The target was the KfrA N-terminal DNA-binding domain-containing protein from Catenovulum agarivorans.

Target sequence: MSNIEQAIQSALNTICELHQQNKNISVASVKNHNPLPLPLPAITRAITAFKENPQSYLDTWQENHQSDTVVEIPPVNNTNKALEQRVSQLEQQVAELQKVLAQLQNKAS

Starting minibinder sequence: SPPPEAAADALEYEMNKMIVKVMDILKENDQDLYDQIMNFEGDMPAFYSFVTKIAKKYLDKINN

The predicted pose of the binder on its target:
């Protein structure tokens, strides 16, 4: 199993723990609740995979794990202004990548 | 209207889905660019910009 695959599995374990605790599943929460630093590509893939088929990962995880590795997240200082700026930035980044991805999938620009 | 935190989380998830699609395309078609994404170090806004940059680089490569 490659290092990236090991990181993805570690992220999936953390995601299952967060889900069972009814906590938000985001890149920030997975990163903060995992005891080891995880590469962002691994976290991104793990969250996407889990949300596409949550029950598959939960069934396997519940049979094999009771984990106590969850680290408390300090509160994020999010004012409405800071959140609005984050939303605006994300909207721009989503639009840009969406355009590029559409061209890649069509293979005819 | 949805709270700003919920809007940001939804947009983040849309980004993550697209990033995984780019990663899958590159894993099949250009291992070097795939490896560059997998070796990224930095914060999340920089990661999103980097993946978009790599996707544009690949698009330009296949259009030549």
């Amino acid at each position: 199993m490659s290092n990236i695959e090991q990181a993805i599995q570690s992220a999936l374990n953390t995601i299952c723990e967060l889900h069972q605790q009814n906590k938000n599943i985001s890149v920030a929460s997975v990163k903060n609740h995992n005891p080891l630093p995880l590469p962002l590509p691994a976290i991104t893939r793990a969250i996407t995979a889990f949300k596409e088929n949550p029950q598959s990962y939960l069934d396997t995880w519940q049979e094999n794990h009771q984990s106590d590795t969850v680290v408390e997240i300090p509160p994020v200082n999010n004012t409405n202004k800071a959140l609005e700026q984050r939303v605006s930035q994300l909207e721009q980044q989503v639009a840009e990548l969406q355009k590029v991805l559409a061209q890649l999938q069509n293979k005819a620009s | 209207s949805p709270p700003p935190e919920a809007a940001a989380d939804a947009l983040e998830y849309e980004m993550n889905k697209m990033i995984v699609k780019v990663m899958d395309i590159l894993k099949e078609n250009d291992q070097d660019l795939y490896d560059q994404i997998m070796n990224f170090e930095g914060d999340m806004p920089a990661f999103y910009s980097f993946v978009t940059k790599i996707a544009k680089k690949y698009l330009d490569k296949i259009n030549n």

All structures here were modeled, and every statement about binding is a prediction drawn from the modeled interface rather than a measurement.

## Design 1: M44A

M44A, in the binder's third helix, was predicted to improve binding over the starting design. The methionine had rested against target V27, whereas the alanine only grazed target L40. Meanwhile, binder E12 gained a hydrogen bond to the backbone of target V27. The smaller side chain may have left room for the glutamate to reach that backbone. This design became the baseline.

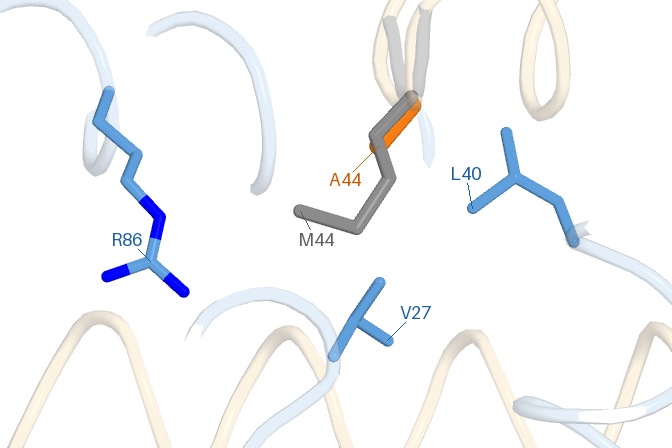
Binder mutation M44A with target V27, L40 and R86, showing the old side chain in gray, the new one in orange and the target's residues in blue. These views use one predicted model apiece and draw its polar contacts as dashes; the text counts only contacts that most of the models share.

## Design 2: A55R

With A55R, also in helix 3, computed binding went down sharply. The alanine had lightly touched target L97, V100 and L104. Arginine pressed against V100, but binder Y48 lost its contact with target L90, binder S49 its hydrogen bond to target Q93, and binder K56 its packing with target E96. A long, charged side chain probably fitted this hydrophobic patch poorly and disturbed the seating of the helix. The baseline kept A55.

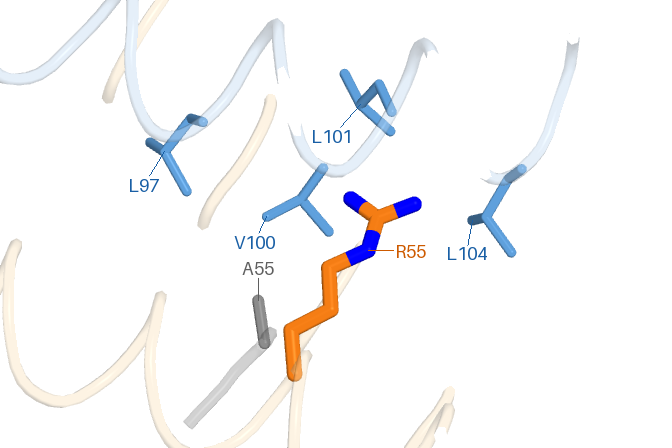
Binder mutation A55R beside target L97, V100, L101 and L104.

## Design 3: T52I

T52I left predicted binding about the same. In helix 3, isoleucine kept the threonine's contacts with target E96 and L97 and also reached target Q93. The backbone of binder G42 gained a hydrogen bond to target K31, while binder P45 lost contact with target Q89. The threonine hydroxyl seemed dispensable, but replacing it offered no advantage, and T52 stayed.

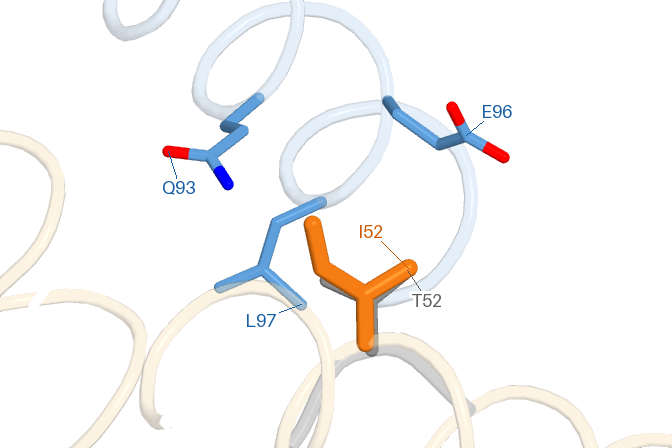
Binder mutation T52I with target Q93, E96 and L97.

## Design 4: Y58L

Computed binding hardly moved with Y58L. Both side chains lay against target L104 from the later part of helix 3, although binder P45 again lost target Q89. An aliphatic group apparently covered the target leucine as well as an aromatic ring did. The baseline was unchanged.

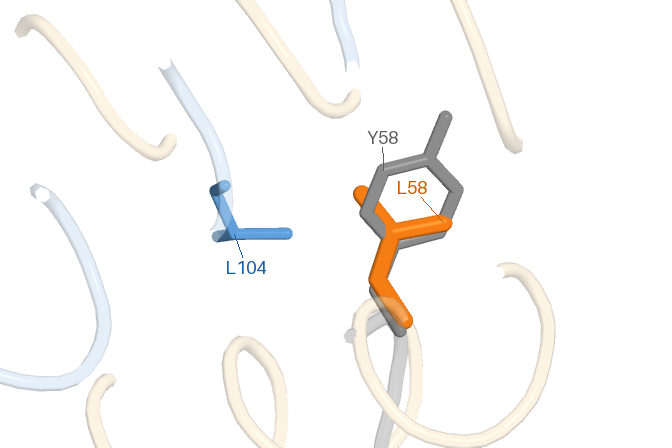
Binder mutation Y58L next to target L104.

## Design 5: A8V

A8V, early in helix 1, was predicted neither to improve nor to impair binding. Valine leaned on target R86 just as alanine had. Its extra methyl groups found no new partner, and the mutation was not kept.

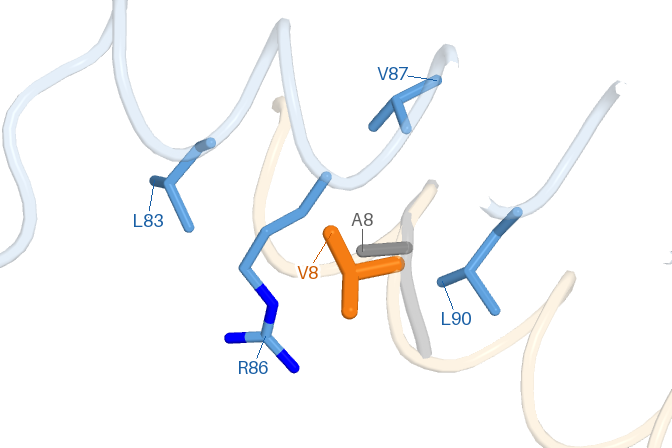
Binder mutation A8V near target L83, R86, V87 and L90.

## Design 6: I62E

For I62E, near the binder's C-terminus, the prediction matched the baseline. Glutamate took over the isoleucine's contact with target K107, but the opposite charges formed no salt bridge. Binder L59 also reached K107, while binder M15 and T52 lost target L97. I62 was retained.

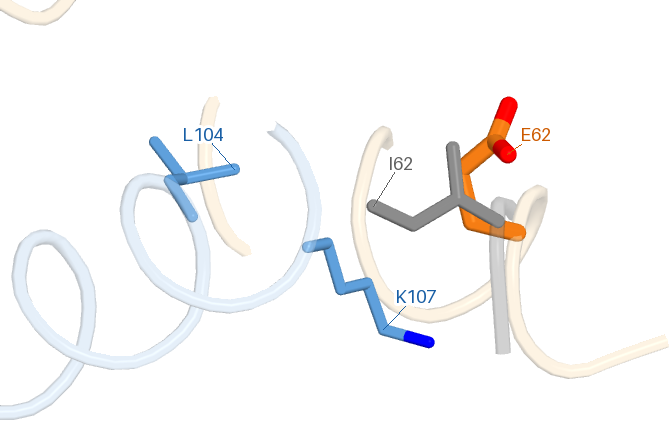
Binder mutation I62E with target L104 and K107.

## Design 7: A7V

A7V made no real difference to computed binding. At this helix 1 position, alanine had only brushed target V87, and valine made fuller contact with it. The added hydrophobic surface was perhaps too small to matter, and the baseline kept its alanine.

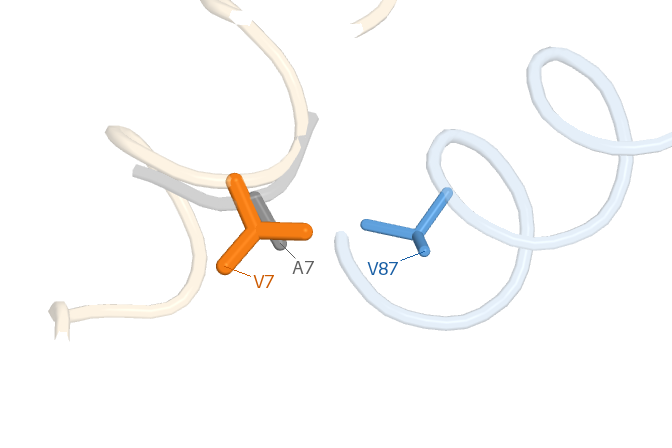
Binder mutation A7V beside target V87.

## Design 8: L11F

Predicted binding held steady with L11F. The helix 1 leucine had sat against target V87, L90 and E91, and the larger ring extended this to V94. Binder M15, a turn away, lost target L97, so the gain and loss may have offset each other. L11 remained.

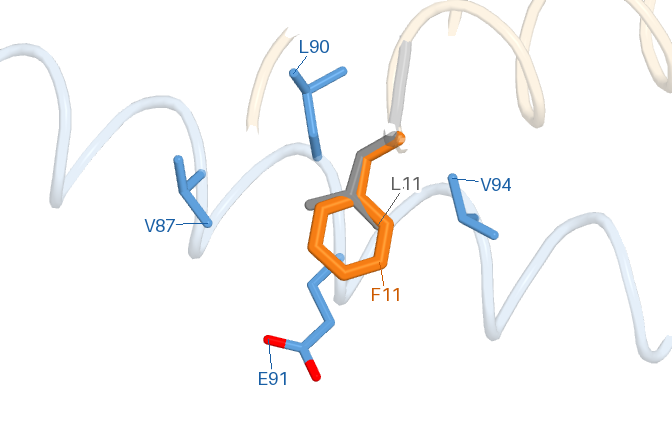
Binder mutation L11F among target V87, L90, E91 and V94.

## Design 9: E12N

E12N was predicted to impair binding. From helix 1, the glutamate had linked separate parts of the target, forming a salt bridge with R86 while touching V27 and hydrogen-bonding to its backbone. The shorter, neutral asparagine lost all of this and lay against target L90 instead.

Binder L11 gained target V94, but binder D9 lost its hydrogen bond to target N24, and binder P45 its contact with target Q89. The glutamate's charge and reach probably both mattered, although this mutation could not separate them. The baseline kept E12.

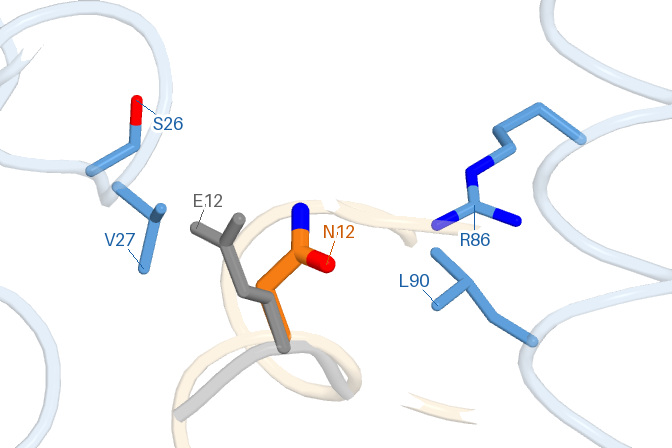
Binder mutation E12N with target S26, V27, R86 and L90.

## Design 10: Y58F

Y58F gave essentially the same computed binding as the baseline. Removing the hydroxyl left the ring against target L104. Together with Y58L, this suggested that the position supplied general hydrophobic cover, with no special need for tyrosine. The mutation was not carried forward.

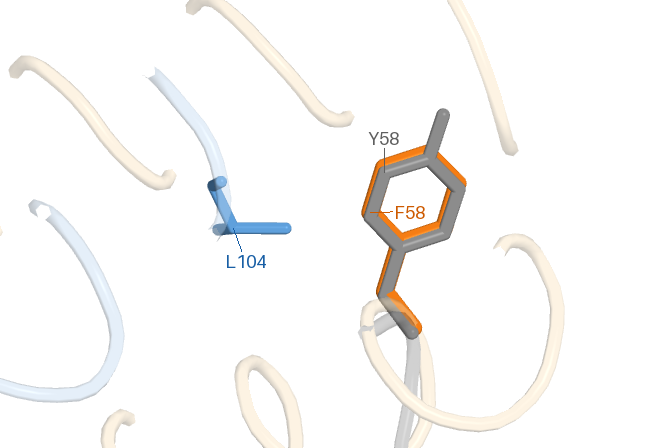
Binder mutation Y58F next to target L104.

## Design 11: I25Y

No appreciable change in binding was predicted for I25Y. Late in helix 1, the isoleucine had skimmed target L101 and L104, whereas tyrosine settled against L104 and A108. Contact with target L97 passed from binder M15 to binder I19. Reaching toward the target's C-terminus apparently added little, and I25 stayed.

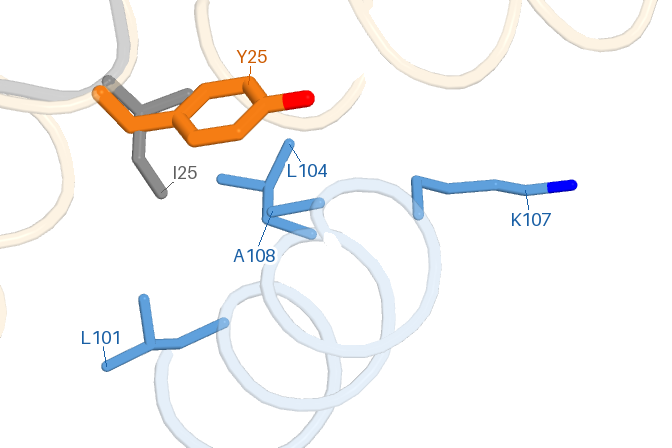
Binder mutation I25Y near target L101, L104, K107 and A108.

## Design 12: N63S

After N63S, computed binding stayed roughly level. The asparagine, next to last in the binder, had hydrogen-bonded to target K107, which the shorter serine scarcely reached. A bond between chain ends, where water probably competes for it, may have been worth little. The baseline retained N63.

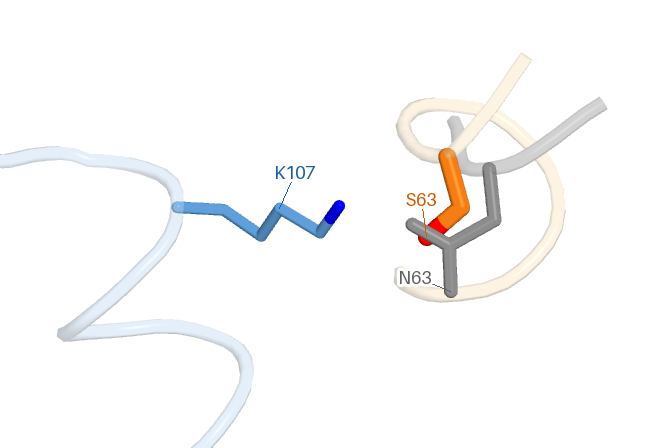
Binder mutation N63S beside target K107.

## Design 13: Y13H

Y13H was predicted to leave binding much as it was. Histidine preserved the tyrosine's contact from helix 1 to target K51, while binder M15 lost target L97. Either flat ring seemed able to lie along the lysine. The mutation was set aside.

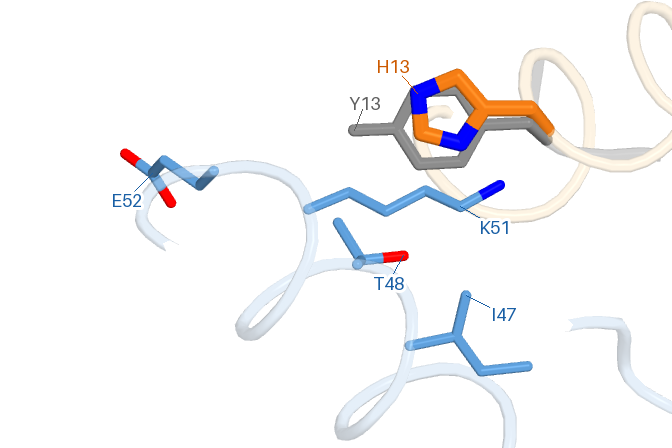
Binder mutation Y13H with target I47, T48, K51 and E52.

## Design 14: A55I

A55I had little effect on computed binding. Isoleucine made firmer contact with target V100 and L104 than alanine had, and binder N63 gained packing with target K107. However, binder M15 and T52 lost target L97, and binder K21 lost target L101.

Since isoleucine was tolerated where arginine was not, the earlier drop probably reflected arginine's charge or length rather than any increase in bulk. A55 remained in the baseline.

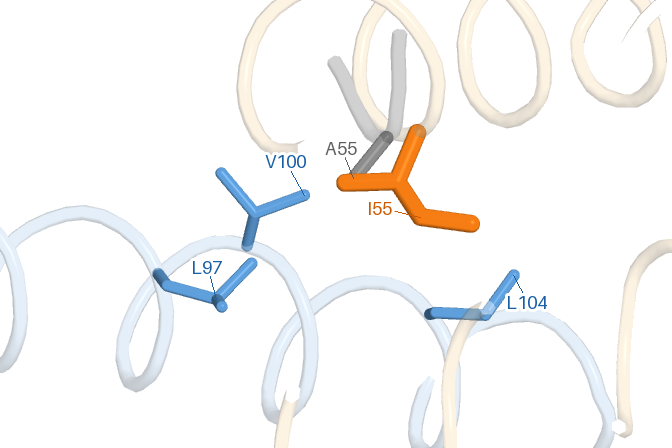
Binder mutation A55I against target L97, V100 and L104.

## Design 15: N16L

Computed binding went up with N16L. In the middle of helix 1, the asparagine had touched target T44 without hydrogen-bonding to it. Leucine kept that contact and also reached target V27 and I47. Binder Y13 gained target T48, while binder V20 lost target R45.

Asparagine and leucine have similar shapes, but an amide is costly to bury without polar partners. The gain probably came from putting a hydrocarbon side chain against this largely nonpolar patch. This design, carrying M44A and N16L, became the baseline.

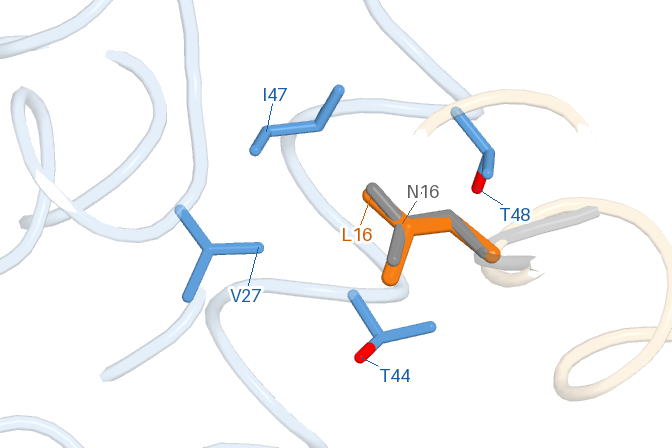
Binder mutation N16L among target V27, T44, I47 and T48.

## Design 16: F47Y

F47Y was predicted to bind about as well as the new baseline. The helix 3 ring stayed against target L40 and P41, and its added hydroxyl formed a hydrogen bond to target T44. That bond may only have repaid the cost of taking the hydroxyl out of water. F47 was kept.

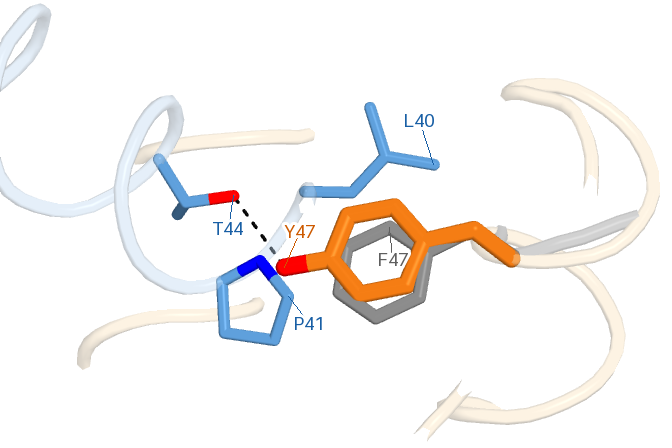
Binder mutation F47Y with target L40, P41 and T44.

## Design 17: A8V

A8V, now combined with N16L, again left computed binding about level. Valine preserved the alanine's contact with target R86, but neighboring binder D9 lost its salt bridge to that arginine. Unlike the link from binder E12, this one appeared dispensable. The baseline kept A8.

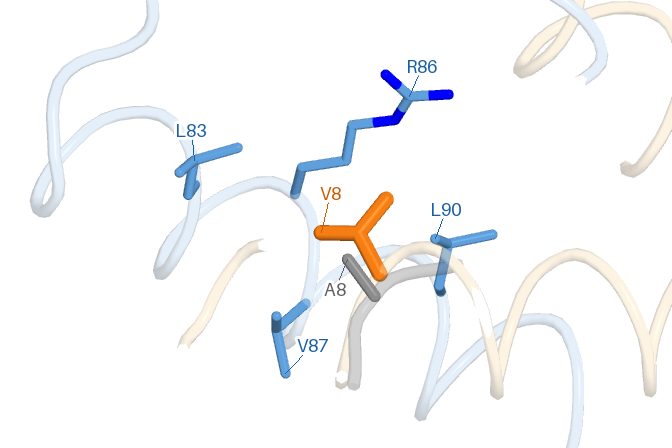
Binder mutation A8V near target L83, R86, V87 and L90.

## Design 18: P45Q

With P45Q, predicted binding showed no clear shift. Early in helix 3, the proline's backbone had hydrogen-bonded to target Q93. Glutamine kept that bond, lay against target Q89 and added side-chain hydrogen bonds to Q89 and Q93. Binder M23 also gained target P41. The contacts did not explain why these additions brought no benefit, and P45 stayed.

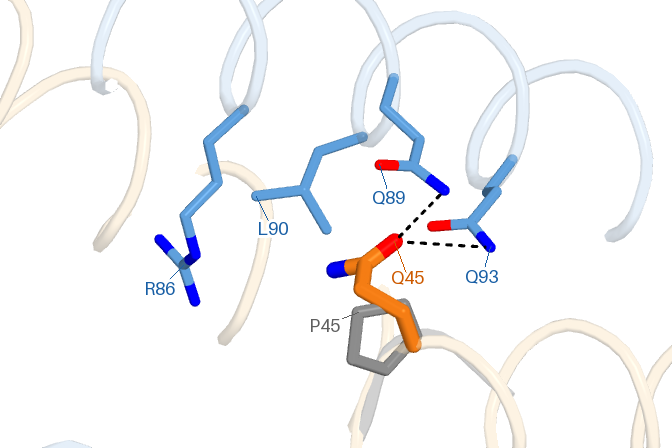
Binder mutation P45Q with target R86, Q89, L90 and Q93.

## The final design

The best design overall was design 15, carrying M44A and N16L. Its interface was modeled with confidence, and its predicted binding was greatly improved over the start.

Final sequence: SPPPEAAADALEYEMLKMIVKVMDILKENDQDLYDQIMNFEGDAPAFYSFVTKIAKKYLDKINN

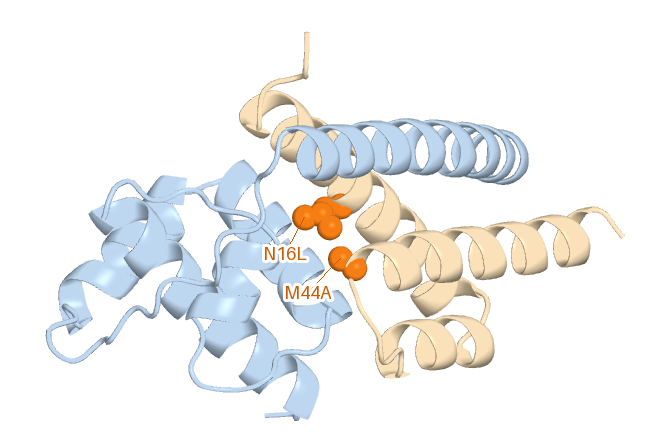
The whole final complex, with the target in pale blue, the binder in pale orange and the side chains that differ from the start as orange spheres.

## What the target wanted from a binder

The predictions favored attention to the region around target V27, where both gains arose. The preferred arrangement had a leucine at binder position 16 against target V27, T44 and I47, a small side chain at position 44, and a glutamate at position 12 linking the V27 backbone to target R86.

Along the target's long helix, from V87 to L104, the modeled interface rested largely on binder L11, M15, M18, Y48, T52, Y58 and L59. Binder M38 and F47 covered the area of target P41, while binder D24 and K56 formed salt bridges with target R45 and E96. Many of these positions were never mutated, so their roles were inferred from contacts alone. Binder positions 11, 52 and 58 accepted other hydrophobic side chains, and position 55 suited alanine or isoleucine.

The predictions argued most strongly against arginine at binder position 55, and also against trading E12 for a shorter, neutral residue. Extra bulk at binder positions 7, 8 and 25, a charge at 62 and added hydrogen bonds at 45 and 47 brought no computed benefit.